# Minibinder variants against a Flavobacterium DUF4168 protein

The target is a DUF4168 domain-containing protein from Flavobacterium.

Target sequence: MKKSFFLISLIALMTLTSCRVTKTITMINAKSNAAETEVEFIKHKITSISFLPLSEEQEEIAIGIWKKEKEQLEKNRLKKNSEIARVIFQSENEFRSILTPEQLQEYKAEYNDSMITKYFLSNRAMNEIKRIYKLEGEIR

Starting binder sequence: MSEEEVFERKFQKMVEDLAAESPANAEFVQILRYGRAYSLGSGKFTDDEILDFLKDEVESYYEEVRDAQQ

A model of the two together, with the target as the first chain:
Amino acid sequence: MKKSFFLISLIALMTLTSCRVTKTITMINAKSNAAETEVEFIKHKITSISFLPLSEEQEEIAIGIWKKEKEQLEKNRLKKNSEIARVIFQSENEFRSILTPEQLQEYKAEYNDSMITKYFLSNRAMNEIKRIYKLEGEIR
Amino acid sequence: MSEEEVFERKFQKMVEDLAAESPANAEFVQILRYGRAYSLGSGKFTDDEILDFLKDEVESYYEEVRDAQQ
């Protein structure tokens, strides 16, 4: 294989990985999370965000947001991906809305666009599901 | 035919149809194979649930391709 074909193939693969793989794995993770118990789901959310110092009030509100997300994921587990995408998009924006600007900046730095995580969404994941499923609302 | 064989035939037909339609679908076929393996590895889904999830992914892919051509 010529060096230029190999490099072009690697660039194409990396591009597709950043776009479609991100969306596909994000949706599968959301469906997998729907099968967890609420206790497990909330515990994993808390553990995943432990790098971010939340106030007691913020944590209480966040747990409420995540309980609602879990309930909606269970109701939509066997429905179209668009319904599940709407649930996780809304939940992610609600969580981001309770953060101070400094916390939000730290959160986005940790969950940057090179990551696909199980319980939270990067801006890339948010943009991809918004574009593909034609969701409304700005990404915070 | 066992349930596993039915699943594999349905999945194989899905990826074969995509591959036969266009060589441009080759990367998406690999994403479906990865999604299948990831879904099976979780232990949280029945075979029919996995096929439905992958079918939805195929529908989303075609909508994306169609939109990009306009």

All structures and outcomes described here are computed predictions, not laboratory measurements.

## S42Q and D67E

The first candidate combines S42Q in binder helix 2 with D67E in helix 3, and ranks far higher than the start. S42 has no stable partner, whereas Q42 hydrogen-bonds to target S32 and K118 and rests against S32. Binder K44 also settles against S32, while binder D56 loses a hydrogen bond to the backbone of target N81. Position 67 keeps its salt bridge to target K134. The contacts point toward glutamine's longer reach, though the edits are not tested separately. This candidate becomes the working design.

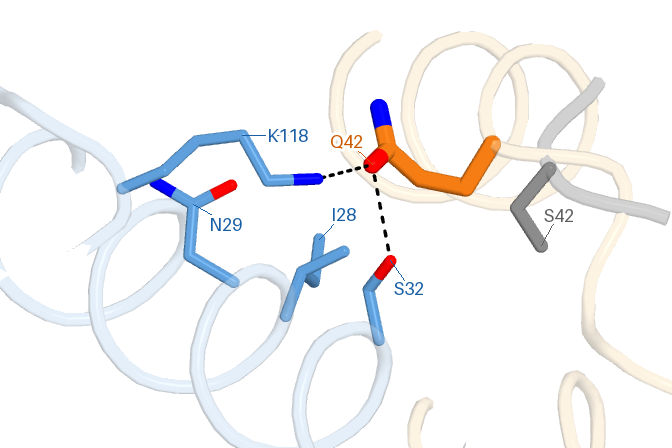
S42Q beside target S32 and K118, with the old side chain gray, the new one orange and target residues blue. These views use one predicted model apiece and draw its polar contacts as dashes; a bond that most other predictions lack is treated as absent in the text.

## Q42N

Shortening the same side chain with Q42N is predicted to be strongly deleterious. Asparagine still hydrogen-bonds to target S32, but no longer packs against it or bonds to target K118. Binder K44 also loses contact with target S32 and A35. Since the amide group is retained, the missing methylene is the likely cause. Q42 stays.

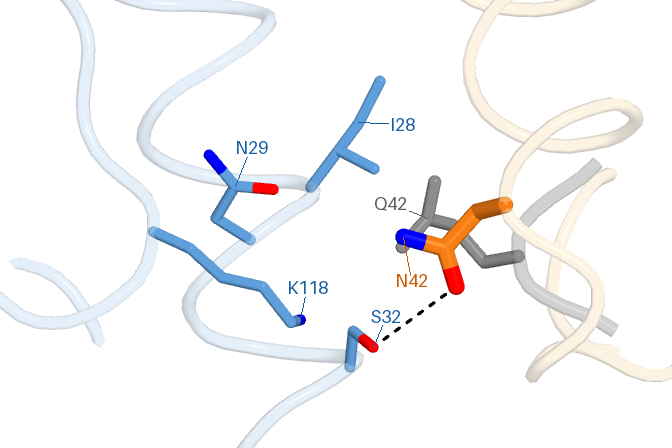
Q42N with target I28, N29, S32 and K118.

## Y34I

Y34I, in helix 2, ranks higher and enters the working design. Tyrosine lies against target I25, while isoleucine only grazes target L10, V21 and I25. A compact aliphatic group may suit this nonpolar patch better than a ring, but such light contacts do not clearly explain the gain.

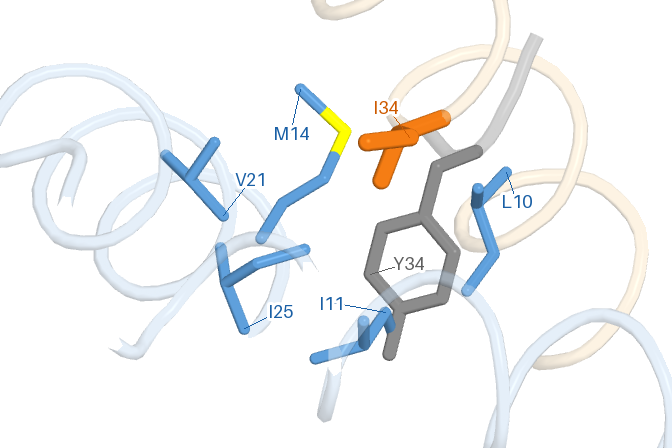
Y34I among target L10, I11, M14, V21 and I25.

## F28P and I31K

Together, the helix 2 edits F28P and I31K are predicted to be severely damaging. In the working design, F28 leans on target R20, and I31 covers target R20, V21 and T24. The candidate cannot be placed reliably on the target, so its contacts are unknown. Proline may disturb the helix, and lysine may bring charge where nonpolar packing is preferred. Neither edit is kept.

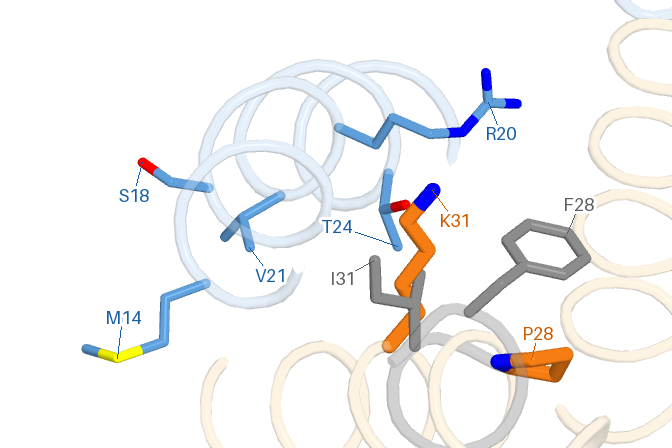
I31K and F28P near target R20, V21 and T24.

## I34F and D56A

Pairing I34F in helix 2 with D56A in helix 3 ranks lower, leaving the working design unchanged. F34 sits against target I25, much as tyrosine does. D56 now has a salt bridge to target K80 and a hydrogen bond to the backbone of target N81, but alanine merely brushes N81. The salt bridge from binder E59 to K80 also disappears. Either the lost polar contacts or the returning ring could be responsible.

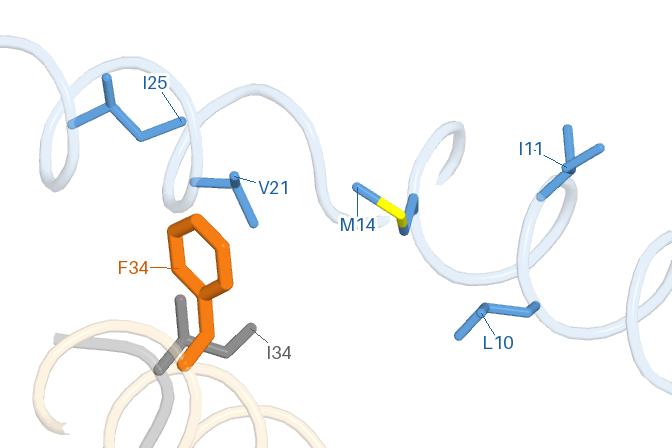
I34F with target L10, V21 and I25.

## E57S

The helix 3 edit E57S ranks far lower and is set aside. E57 forms a salt bridge with target K23 and hydrogen-bonds to target T24, N81 and Y133. With serine, no dependable bound arrangement emerges. A short, neutral side chain probably can neither span this polar cluster nor balance the lysine's charge.

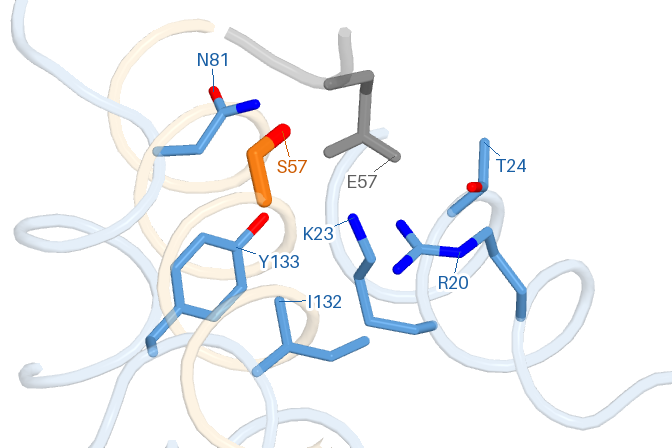
E57S laid onto the earlier design's pose, with target K23, T24, N81 and Y133.

## D56H

On its own, D56H is predicted to be strongly deleterious. Histidine trades aspartate's salt bridge to target K80 and backbone hydrogen bond to target N81 for glancing contacts with target K31, L78, K79 and N81. As in the D56A candidate, binder E59 loses K80 and binder F53 loses N81. A small acid seems to suit this lysine-rich stretch, and D56 is retained.

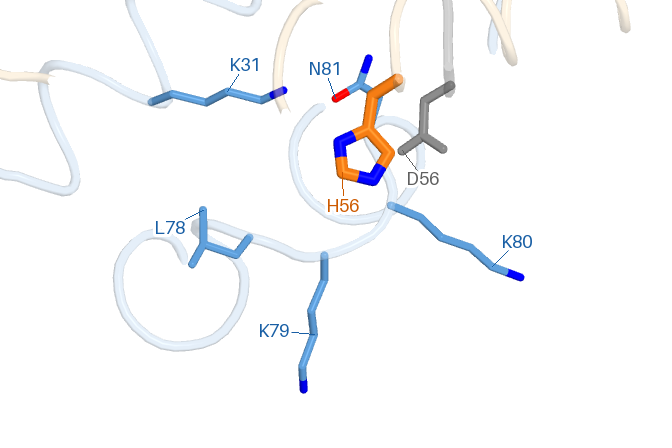
D56H beside target K31, L78, K79, K80 and N81.

## Y61I and E64D

With Y61I and E64D, both in helix 3, the candidate ranks far lower and is dropped. Y61 normally rests on target R20, while E64 forms salt bridges with target R20 and R131. The new complex is too uncertain to assign contacts. Removing the ring and shortening the acid could each disrupt the fit around R20.

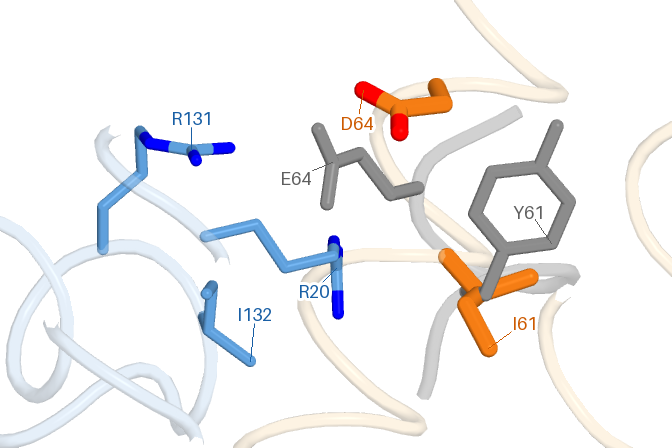
E64D and Y61I overlaid on the earlier design's pose, with target R20, R131 and I132.

## S60E and E67D

S60E and E67D, also in helix 3, are jointly predicted to be beneficial, and both are carried forward. S60 only skims target R20 and I132. E60 reaches target K23 for a salt bridge, hydrogen-bonds to target N81 and Y133, and lies against Y133. Restoring D67 reduces the salt bridge with target K134 to a faint contact, and binder F53 loses packing on target T24, M27 and I28. The new polar network plausibly outweighs these losses, although S60E is not tested alone.

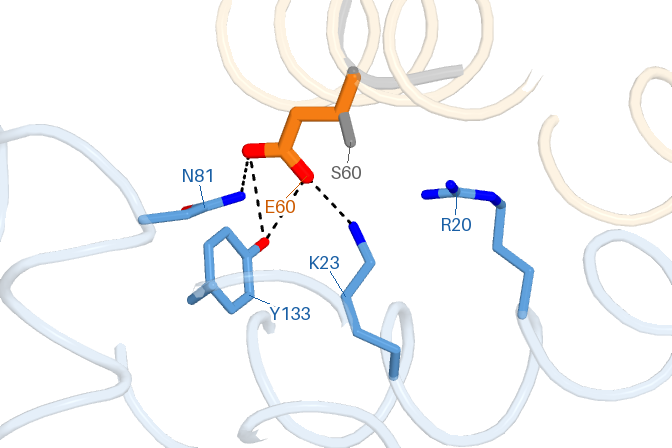
S60E with target R20, K23, N81 and Y133, the old binder laid onto the new pose.

## F53Q and E60T

The helix 3 pair F53Q and E60T ranks far lower and is not adopted. F53's packing against target K31 gives way to hydrogen bonds from Q53 to target K31 and N81, plus contact with target I11. T60 hydrogen-bonds to target R20 and meets target I132 and Y133, but lacks the salt bridge to target K23. The binder shifts, taking its F28 and I31 off R20. The new contacts therefore seem to come at the expense of established packing.

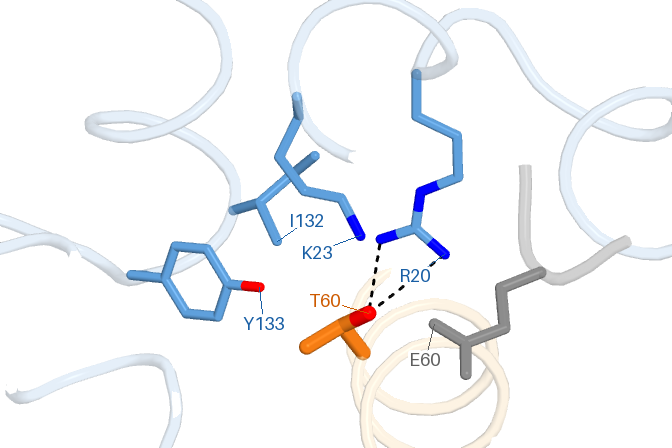
E60T near target R20, K23, I132 and Y133, the old binder overlaid on the new pose.

## E49D and E64V

Editing both ends of helix 3 with E49D and E64V is predicted to be deleterious, so the glutamates remain. E49 forms a salt bridge with target R77, which the shorter aspartate apparently cannot reach. Valine gives up E64's salt bridges to target R20 and R131 and its packing on target I132, keeping only a slight touch on R20. Both edits remove charge pairing, and either could contribute.

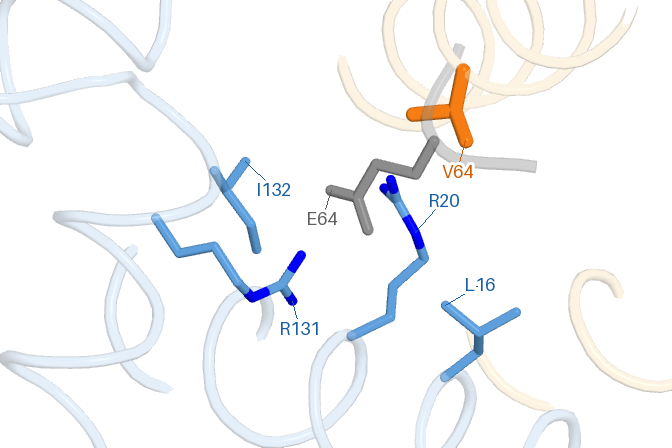
E64V beside target L16, R20, R131 and I132.

## Q42E

In helix 2, Q42E is predicted to be neutral, and the working design keeps glutamine. Glutamate preserves the hydrogen bond and packing at target S32, and turns the hydrogen bond to target K118 into a salt bridge. Taken with Q42N, this suggests that length matters more than charge here.

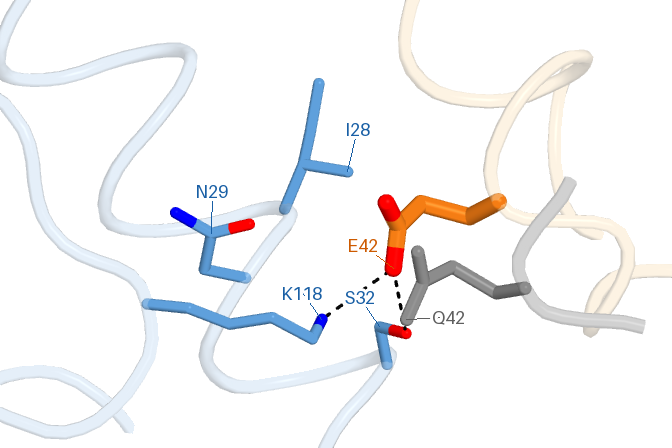
Q42E with target I28, N29, S32 and K118.

## F45Y and E64A

A candidate carrying F45Y in the binder loop and E64A in helix 3 ranks far lower and is discarded. F45 contacts target K31 and S32, but tyrosine keeps only S32. Alanine loses E64's hold on target R20, R131 and I132. The binder also moves, bringing its K44 close to the like-charged target K118. With changes this widespread, the loss cannot be assigned to one edit.

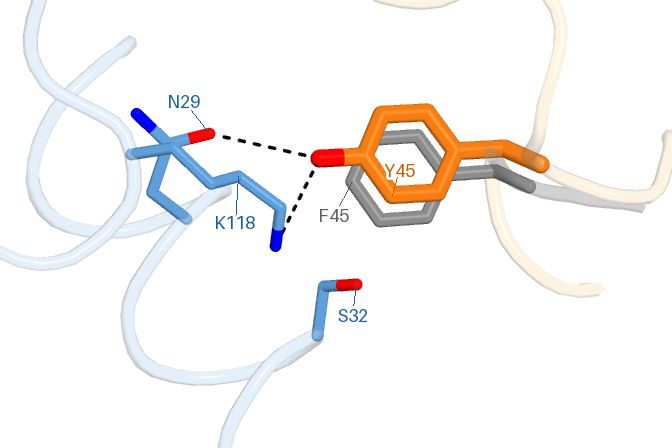
F45Y with target N29, S32 and K118, the old binder laid onto the new pose.

## S39T

S39T adds a methyl group in helix 2 and is predicted to be severely damaging. Serine scarcely meets target I28, whereas threonine packs against it, and binder E57 gains a hydrogen bond to target N81. These contacts do not explain the result. Crowding or helix strain from the branched side chain is possible. S39 stays.

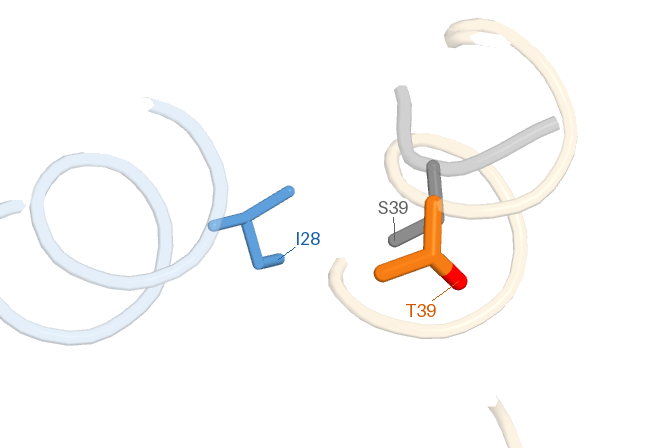
S39T next to target I28.

## K44S and F45Y

Combining the loop edits K44S and F45Y ranks far lower, and neither is retained. K44 lies along target S32 and A35 and forms a salt bridge with target E36, while serine finds no lasting partner. Y45 keeps S32 but exchanges target K31 for target I28. Binder Q42 also loses S32, suggesting that the loop helps position the adjoining end of helix 2.

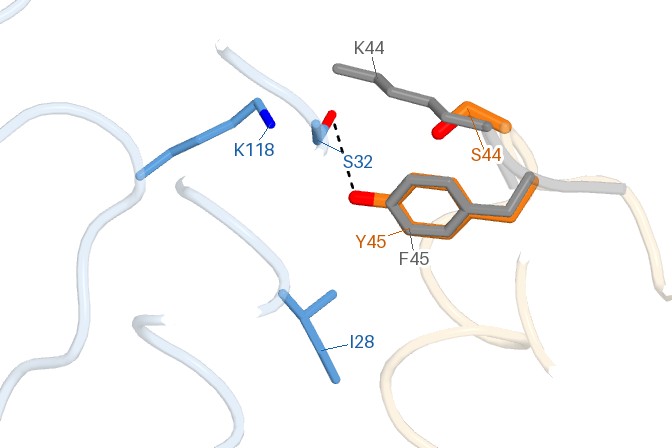
F45Y and K44S near target I28, S32 and K118, the old binder overlaid on the new pose.

## I31N and F53W

I31N in helix 2 and F53W in helix 3 are together predicted to be deleterious, and are left out. I31 spreads across target T17, R20, V21 and T24, whereas asparagine packs only against R20 and hydrogen-bonds to T24. Tryptophan keeps F53's contact with target K31 and extends to target T24 and I28, while binder E57 loses its packing on T24. The larger ring may fail to compensate for lost nonpolar contact, or may itself be unfavorable.

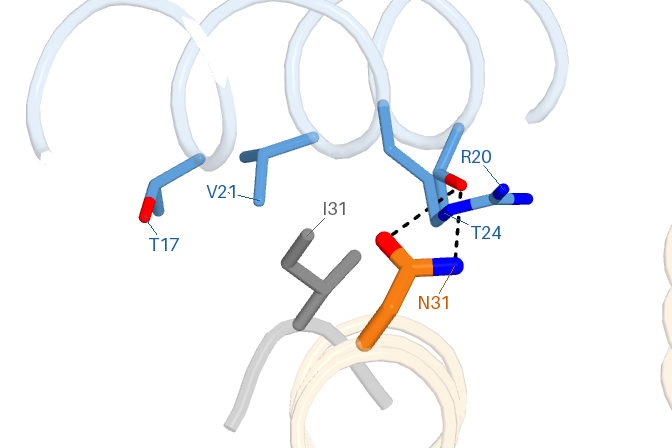
I31N among target T17, R20, V21 and T24.

## I31S and F45D

With I31S in helix 2 and F45D in the loop, the candidate ranks far lower and is not taken forward. Serine still meets target R20 and V21 but loses target T17 and T24. Aspartate makes no stable contact where F45 covers target K31 and S32, and binder Q42 lets go of target S32 and K118. Replacing hydrophobic side chains with small polar ones probably removes too much packing.

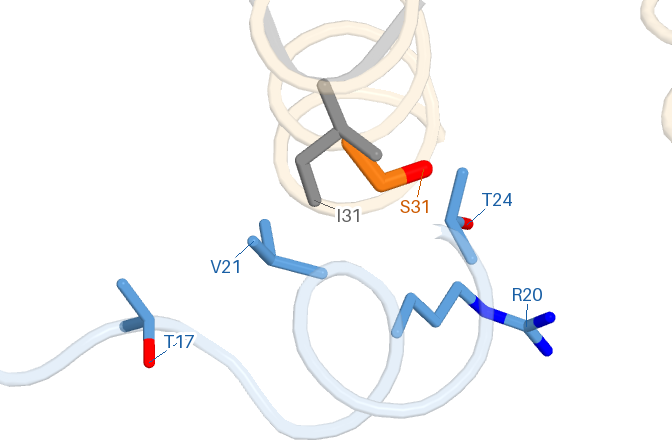
I31S with target T17, R20, V21 and T24.

## F28N

The single helix 2 edit F28N is predicted to be strongly damaging, so phenylalanine remains. Its ring lies against target R20, which asparagine hardly reaches. An aromatic face can pack along an arginine side chain, and a small amide probably offers too little surface to replace it.

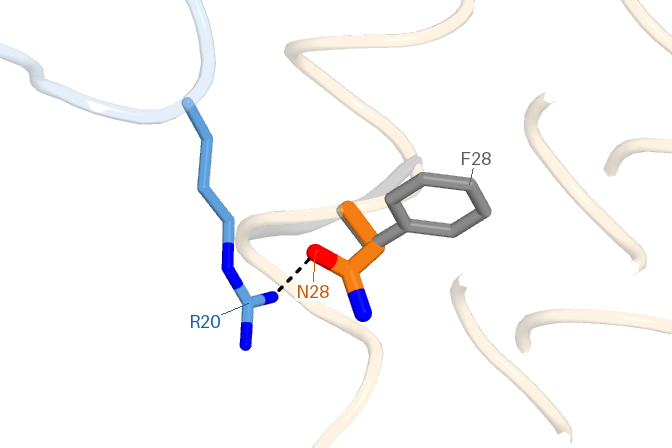
F28N beside target R20, the old binder laid onto the new pose.

## F45E

In the loop, F45E ranks far lower and is not kept. Glutamate preserves contact with target K31 and S32 and adds a hydrogen bond to the S32 backbone. Elsewhere, binder F53 gains packing, but binder K44 loses target A35, binder E57 loses packing on target T24, and binder E60 loses its bond to target N81. The local contacts do not explain so large a drop. A possible cause is the cost of partly burying a charge in place of a ring.

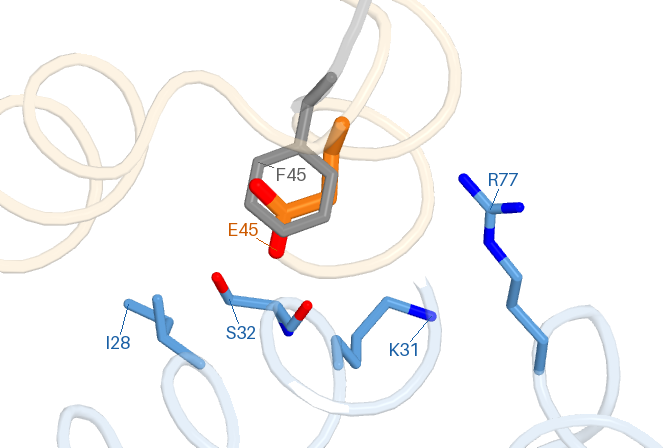
F45E with target I28, K31, S32 and R77.

## Y34I, S42Q and S60E together

The best design overall carries Y34I, S42Q and S60E, with position 67 back at aspartate. It ranks far higher than the start, and its interface is predicted with confidence.

Final binder sequence: MSEEEVFERKFQKMVEDLAAESPANAEFVQILRIGRAYSLGQGKFTDDEILDFLKDEVEEYYEEVRDAQQ

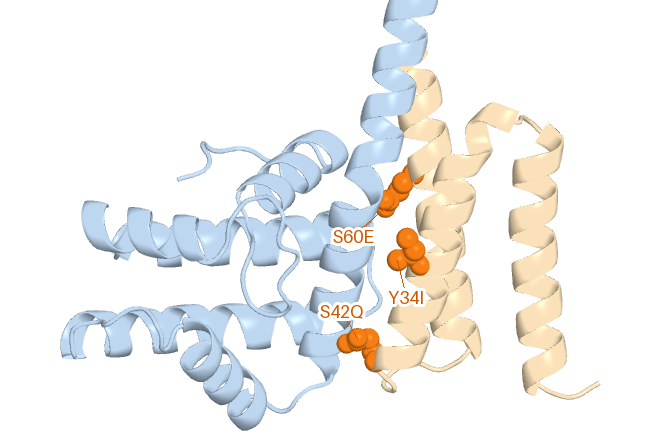
The final complex, with the target pale blue, the binder pale orange and the side chains changed by Y34I, S42Q and S60E as orange spheres.

Along binder helix 2, the predictions favor hydrophobic packing: aromatic F28 against target R20, aliphatic I31 and I34 around target V21, and a small serine at 39. Binder Y38 contacts target I25, I28 and N29, but is never varied. Position 42 does best with glutamine or glutamate, long enough to reach target S32 and K118. In the loop, the preferred residues are phenylalanine at 45 and, on paired evidence only, lysine at 44 facing target E36.

Along helix 3, the predictions favor acids opposite the target's basic residues: E57 and E60 at target K23, E49 at target R77, and E64 at target R20 and R131. Aspartate is preferred at 56, although it is not among the final model's main contacts. Of these acids, only D56 and E57 are tested individually, and support for the binder's aromatic F53 and Y61 likewise comes from paired edits.

The predictions argue against shortening the side chains at 42 and 57, enlarging S39, or making the binder's hydrophobic contact residues polar, even when the replacement offers a new hydrogen bond.